Tuning a minibinder against a HIT domain protein

The starting design is a 90-residue minibinder, modelled against a eukaryotic HIT domain-containing protein.

Target: MENLSLCRRFDKILSKEINATIVYEDDKALAFRDIEPQAPVHVILIPKQRDGLTRLANAEKRHRDILGHLLYVAKKIGEQEKLQEGYRVVINDGPKGCQSTYHLHLHIMGGRQMKWPPG

Starting binder: VVAFYFEKDGEIYRIGIKEEKGYYIAFVEDRDGKKKKRYIKKPKKKKYDYYYDFIDYIFDVYKDYIEKPLDDVDKVLDKLANFIDEKFNQ

Predicted complex (target, then binder):
């Protein structure tokens, strides 16, 4: 069951009800800067429609096209943000993955040395 | 629509391609909603999905517009429109 209060912010950003610093938009996806960035570049990338993708674990074979699209857009955002020396793309899944918003989203983080191991 | 948002000289712009009946529209739009655009007629028969080509073309001209001195928006839009038109003639 979706937590409506946690997903409401993404819905409001998509509807333009609240301001976000948008960096990319197409018919399938929207990308905007995280309000609490954890790196000099921290962009959130979401599909515009949930289509049952509240988390990665709920993906089905029919979602291959949107998942591939999101990764391609993440690559373009990395180029747009001038992250030629590298960046990290993160999808948090579920409670142990620290997912707090149950609308699939990718974090694109860079502009500093990323730590190893992740987390 | 496919659009990249950027800042130039303290102003927010977006550059993109959108689809209307019969045409694709290459555009640059400022924060005030003022925009310049070019209309590119759709081919009679769609040969394949141009969506990812459009993403690439916008990024290519965006890079020229933001990273190098471009004389004006019209040159950027002509370049973007030419990329699209050349693809239709392949």

The binder's first strand pairs through backbone hydrogen bonds with the target's I22 to D27 stretch. Its first helix lies against the target helix carrying H69, Y72, K76 and Q80, and binder E67 forms a salt bridge with target K82.

All structures and binding outcomes here come from computation, not measurement. Substitutions are always in the binder, and each variant is built on and compared with the incumbent, the best design so far.

1. Q: Binder F59 rests against target K76, E79 and Q80. Is F59Y predicted to engage the target more strongly? A: Yes, more strongly, and it becomes the incumbent. Tyrosine keeps those contacts and hydrogen-bonds to the target's E79 backbone, while binder F4 now reaches target K76. A ring with a polar tip probably suits this polar patch.

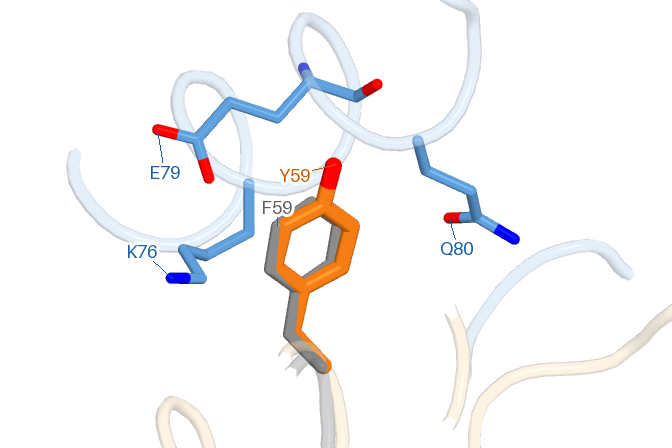
F59Y beside target K76, E79 and Q80, with the old side chain gray, the new one orange and target residues blue. Throughout, dashed lines are the polar contacts of just the one model drawn; the discussion ignores those that don't recur across predictions.

2. Q: Binder Y5 lies against target I22 and V23 and hydrogen-bonds to E25, while binder D56 bonds to target Y72 and K76. Going by the prediction, would I regret ordering Y5V with D56W? A: Probably; binding gets far worse, and the model cannot place the binder reliably. Valine offers less surface and tryptophan removes a salt bridge, so either could be responsible.

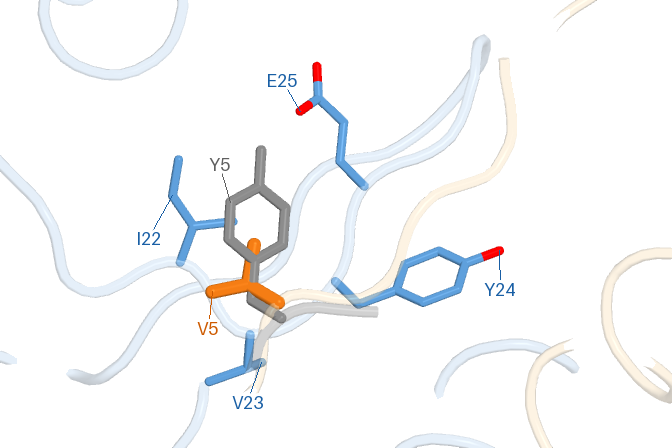
Y5V laid onto the earlier design's pose, near target I22 to E25.

3. Q: Binder R14 forms a salt bridge with target E25. Binder Y51 contacts target D26 and H69 and hydrogen-bonds to the D27 backbone. Is R14H with Y51F a predicted improvement on the incumbent? A: No, a large step backward, with no trustworthy placement. Both substitutions remove groups that bonded to the target's acidic stretch, which may explain the loss.

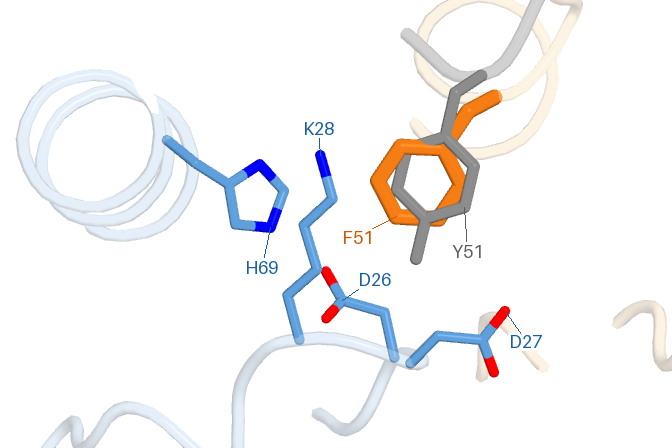
Y51F with target D26, D27, K28 and H69.

4. Q: Binder V1 holds target D27 through its backbone, and binder Y59 lies along target K76, E79 and Q80. Should we expect V1R with Y59K to engage more strongly? A: No, far less strongly, and the docking becomes uncertain. Lysine gives up the ring and may repel target K76, though the arginine could also be at fault.

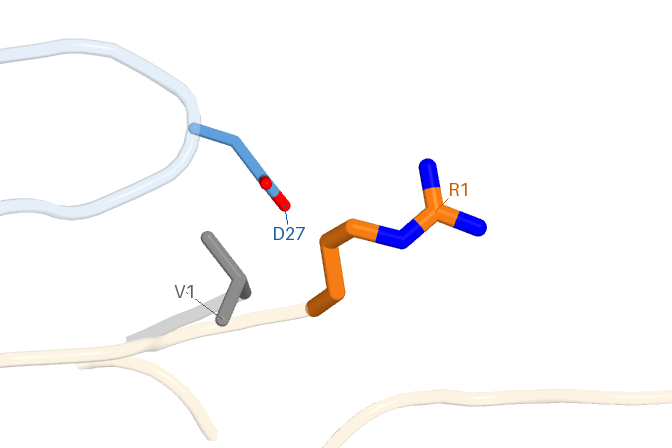
V1R laid onto the earlier design's pose, near target D27.

5. Q: Binder Y5 covers target I22 and V23, and binder D56 links target Y72 and K76. Does the model suggest I'd regret Y5W with D56G? A: Probably; predicted binding falls sharply and no convincing complex emerges. Tryptophan may crowd the strand pairing, while glycine loses the salt bridge and tends to loosen helices.

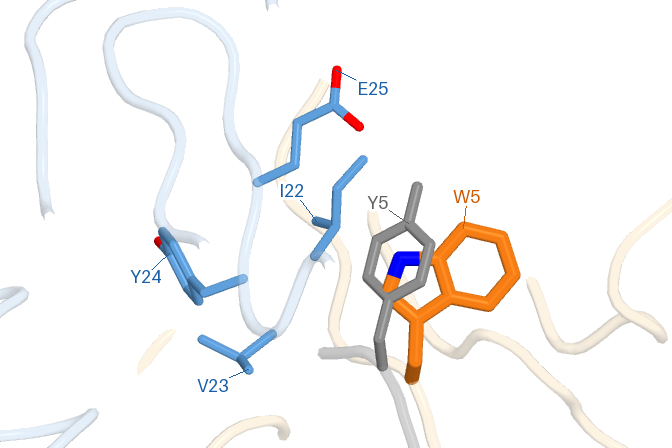
Y5W laid onto the earlier design's pose, beside target I22 to E25.

6. Q: Binder Y51 hydrogen-bonds to the target's D27 backbone, and binder D56 to target Y72. Is Y51F with D56E computed to improve on the incumbent? A: No, they are roughly equal, so the incumbent stays. F51 loses that bond but touches target D26, K28 and H69. E56 preserves the Y72 bond and the K76 salt bridge. A ring and an acid seem sufficient here, which casts suspicion on R14H in variant 3.

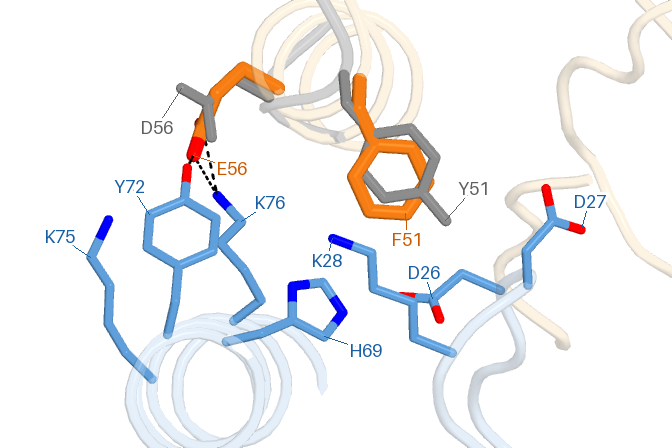
Y51F and D56E with target D26 to K28, H69, Y72, K75 and K76.

7. Q: Binder V1 makes only backbone bonds to target D27, while binder F4 touches target Y24, K76 and Q80. Will V1Y with F4V engage more strongly in the model? A: Yes, more strongly, and both substitutions carry forward. Y1 keeps the backbone bonds and adds contact with target E25, while V4 only grazes the target. Binder Y59 leaves target E79, meets Y24 and hydrogen-bonds to Q80, and binder R14 loses its salt bridge. The gain could come from the new ring or from room freed for Y59.

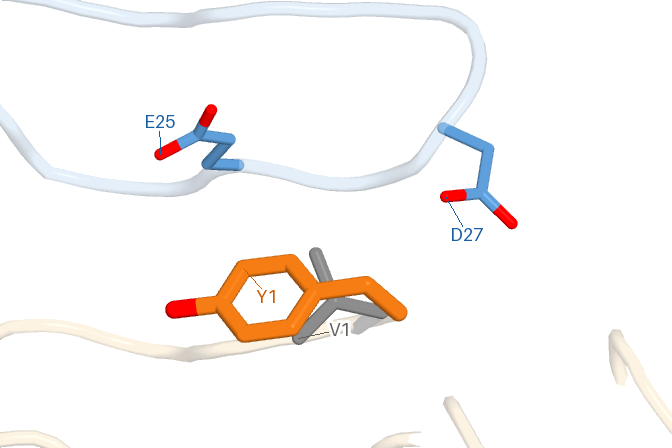
V1Y beside target E25 and D27.

8. Q: Binder Y5 still sits against target I22 and V23, bonded to E25. Is Y5E a purchase the prediction would have me regret? A: Probably; binding gets much worse. The backbone bonds to target V23 and Q80 survive, but the side-chain contacts vanish. Glutamate likely fits poorly beside two greasy residues and the target's own acidic E25.

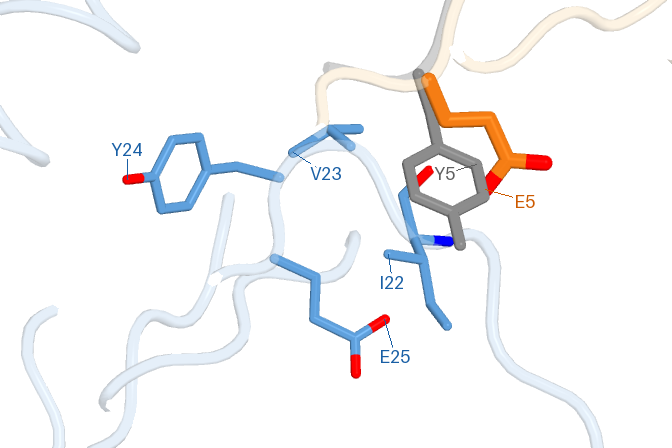
Y5E alongside target I22 to E25.

9. Q: Binder Y5 meets the target's strand, and binder Y59 contacts target Y24, K76 and Q80. Is Y5E with Y59M an expected improvement? A: No, a big step backward, leaving no dependable binding geometry. Y5E is already damaging alone, so this says little about methionine beyond its failure to compensate.

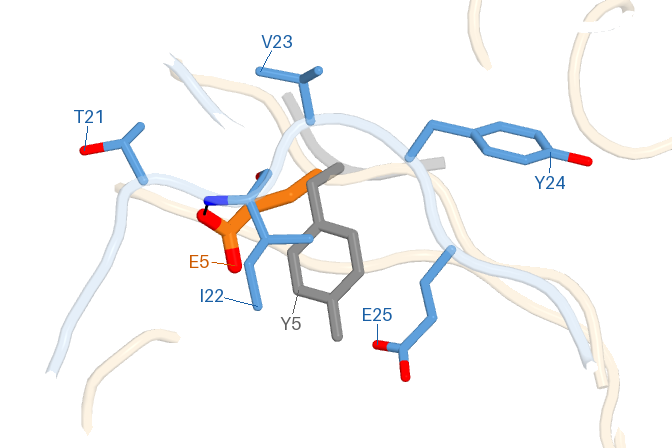
Y5E with target T21 to E25.

10. Q: Binder V4 brushes target V23, Y24 and Q80, and binder Y5 covers target I22 and V23. Is V4M with Y5A predicted to engage more strongly? A: No, much less strongly. M4 leans on target Q80, but A5 retains only backbone bonds. Alanine is probably too small to cover the hydrophobic patch, although the two effects are not separated.

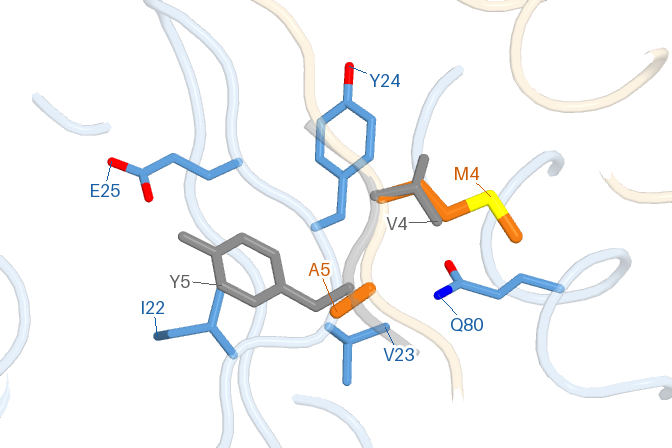
Y5A and V4M with target I22 to E25 and Q80.

11. Q: Binder Y51 touches target D26, D27 and H69, and binder Y62 touches target Q80. On computed binding, would I regret Y51N with Y62S? A: Probably; it gets far worse. Neither new side chain keeps a consistent hold on the target. Small polar groups apparently cannot replace both rings, despite added contacts from binder Y1, V4 and I55.

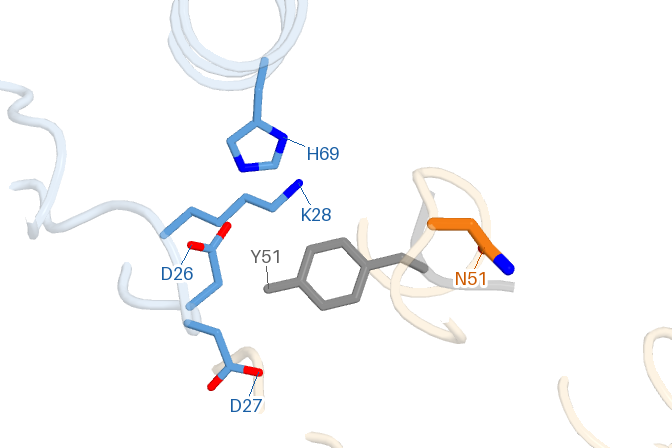
Y51N near target D26, D27, K28 and H69.

12. Q: Binder Y5 hydrogen-bonds to target E25, and binder D56 pairs with the charge of target K76. Is Y5F with D56N predicted to beat the incumbent? A: No, it is a major step backward. F5 still covers target I22 and V23 but loses the E25 bond. N56 hydrogen-bonds to target Y72 and K76 without a salt bridge. Losing that charge is a plausible cost, and the missing hydroxyl may contribute.

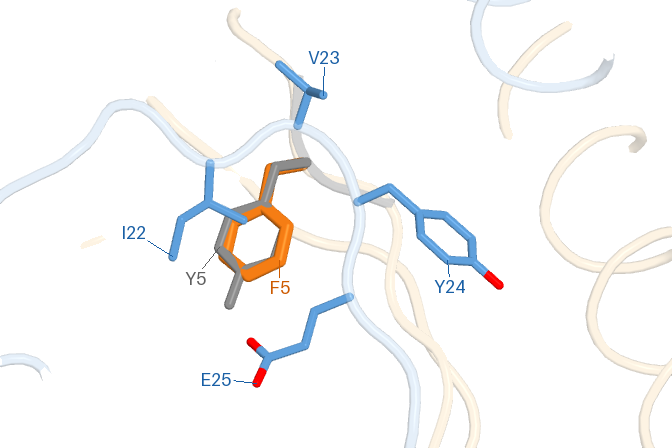
Y5F against target I22 to E25.

13. Q: Binder Y5 contacts target I22, V23 and E25, while binder K63 just skims target E79. Is Y5I with K63R expected to engage more strongly? A: Yes, more strongly, making this the incumbent. I5 nestles against target I22, V23 and now Y24, and binder R14 regains its salt bridge to target E25. R63 makes no lasting contact. Isoleucine, hydrophobic and at home in strands, is the likelier contributor, though it is not tested alone.

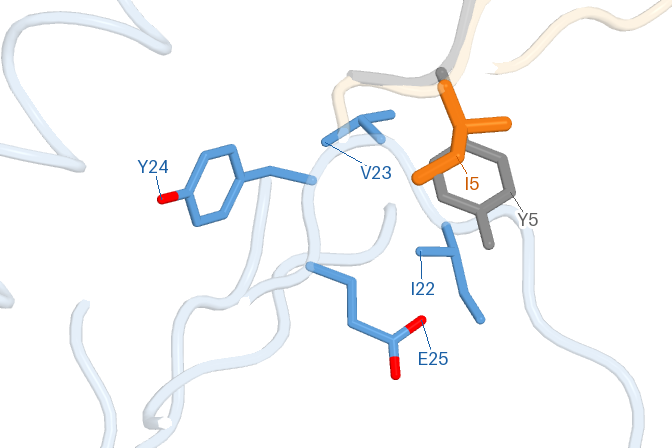
Y5I beside target I22 to E25.

14. Q: Binder Y52 hydrogen-bonds to target H69 and rests against both it and Y72, while binder Y62 touches target Q80. Would the prediction make me regret Y52K with Y62F? A: Probably; binding drops steeply. F62 keeps its contact, but K52 finds no stable partner, suggesting that the lost ring at 52 matters most. Binder R14 and Y51 also lose polar bonds, and binder R63 comes close to the similarly charged target K76.

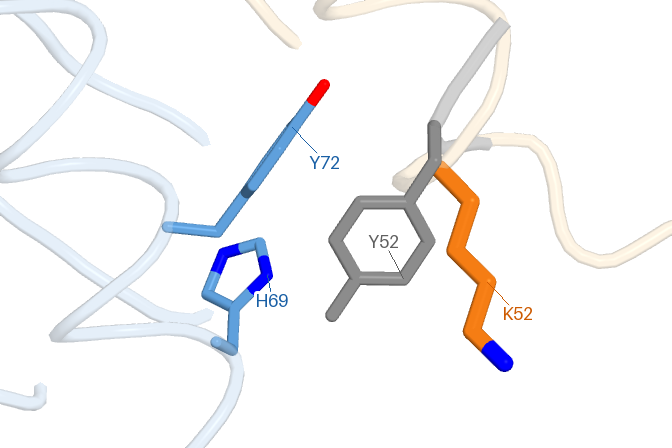
Y52K near target H69 and Y72.

15. Q: Binder Y1 lies against target E25, and binder I5 against target I22, V23 and Y24. Is Y1F with I5F a modelled improvement? A: No, a step backward. Both phenylalanines keep the same partners, so their contacts do not explain the decline. Binder R14 does lose its salt bridge to target E25.

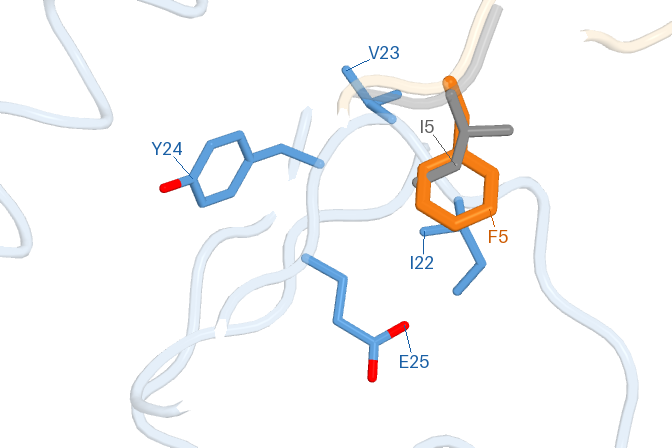
I5F against target I22 to E25.

16. Q: Binder I55 touches target K76, and binder D56 bonds to target Y72 and K76. Is I55V with D56G computed to engage more strongly? A: No, far less strongly. V55 contacts both target residues, but G56 holds neither. The missing acid is the likely problem, perhaps compounded by two residues less suited to a helix.

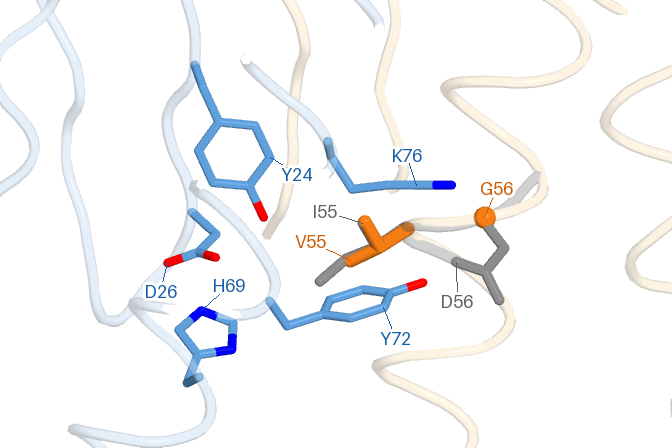
I55V and D56G with target Y24, D26, H69, Y72 and K76.

17. Q: Binder I5 covers target I22, V23 and Y24. Judging by the model, is I5E an order I'd regret? A: Probably; binding gets far worse, and the binder has no reliable position. As in variant 8, glutamate alone does the damage, presumably by putting charge against a hydrophobic patch.

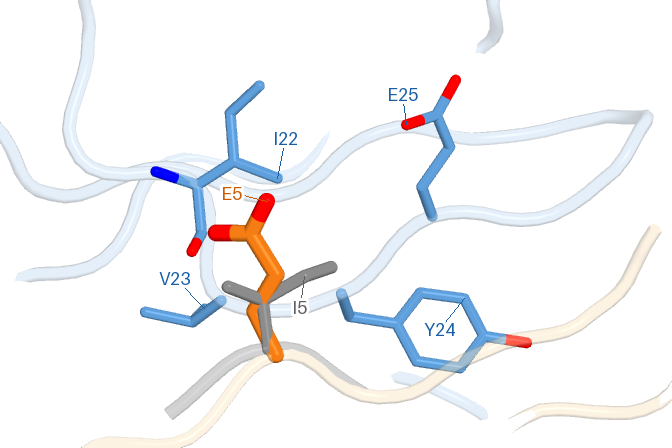
I5E laid onto the earlier design's pose, near target I22 to E25.

18. Q: Binder I5 sits on the target's strand, and binder R14 pairs with target E25 while lying near the positive K16. Is I5F with R14M predicted to improve on the incumbent? A: No, a step backward. F5 keeps isoleucine's partners, while M14 drops away from the target. Variant 15 shares both the phenylalanine and the lost salt bridge, so either could explain the decline.

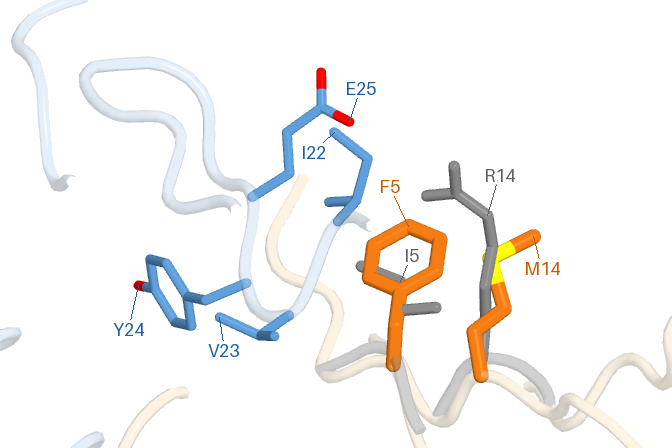
I5F and R14M with target I22 to E25.

The best design overall is variant 13, carrying V1Y, F4V, Y5I, F59Y and K63R. It is predicted to bind far better than the start, with a confidently modelled interface.

Final binder: YVAVIFEKDGEIYRIGIKEEKGYYIAFVEDRDGKKKKRYIKKPKKKKYDYYYDFIDYIYDVYRDYIEKPLDDVDKVLDKLANFIDEKFNQ

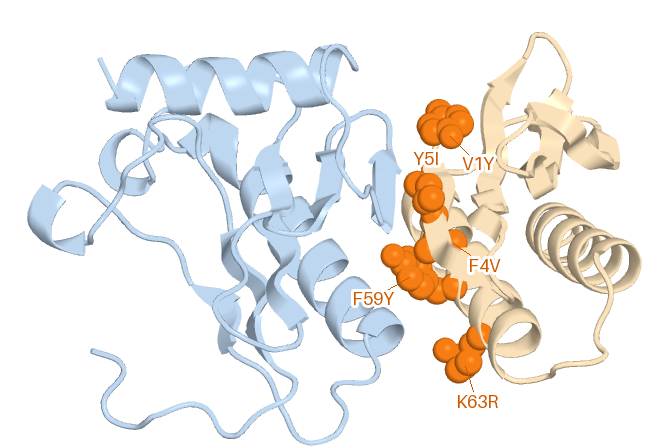
The final complex, with the target pale blue, the binder pale orange and side chains that differ from the start as orange spheres.

The predictions favor a binder strand whose positions 1, 3 and 5 pair with the backbone of target D27, E25 and V23. Position 5 wants a substantial hydrophobic side chain against target I22 to Y24. Isoleucine appears in the best design, tyrosine is workable, and variants with phenylalanine fall behind. Tyrosine at 1 and valine at 4 are favored as a pair, and arginine at 14 is worth keeping for target E25.

On the binder's helix, the predictions favor rings: tyrosine or phenylalanine at 51 against target D26 and H69, tyrosine at 52 against target H69 and Y72, and tyrosine at 59 near target Y24, K76 and Q80. Position 56 appears to want aspartate or glutamate to link target Y72 and K76. Binder Y62 and E67 complete the interface at target Q80 and K82, though neither is tested alone.

The clearest thing to avoid is glutamate at 5. Removing the charge at 56, or trading the helix's rings for lysine or small polar residues, also accompanies large predicted losses, though always alongside a second substitution.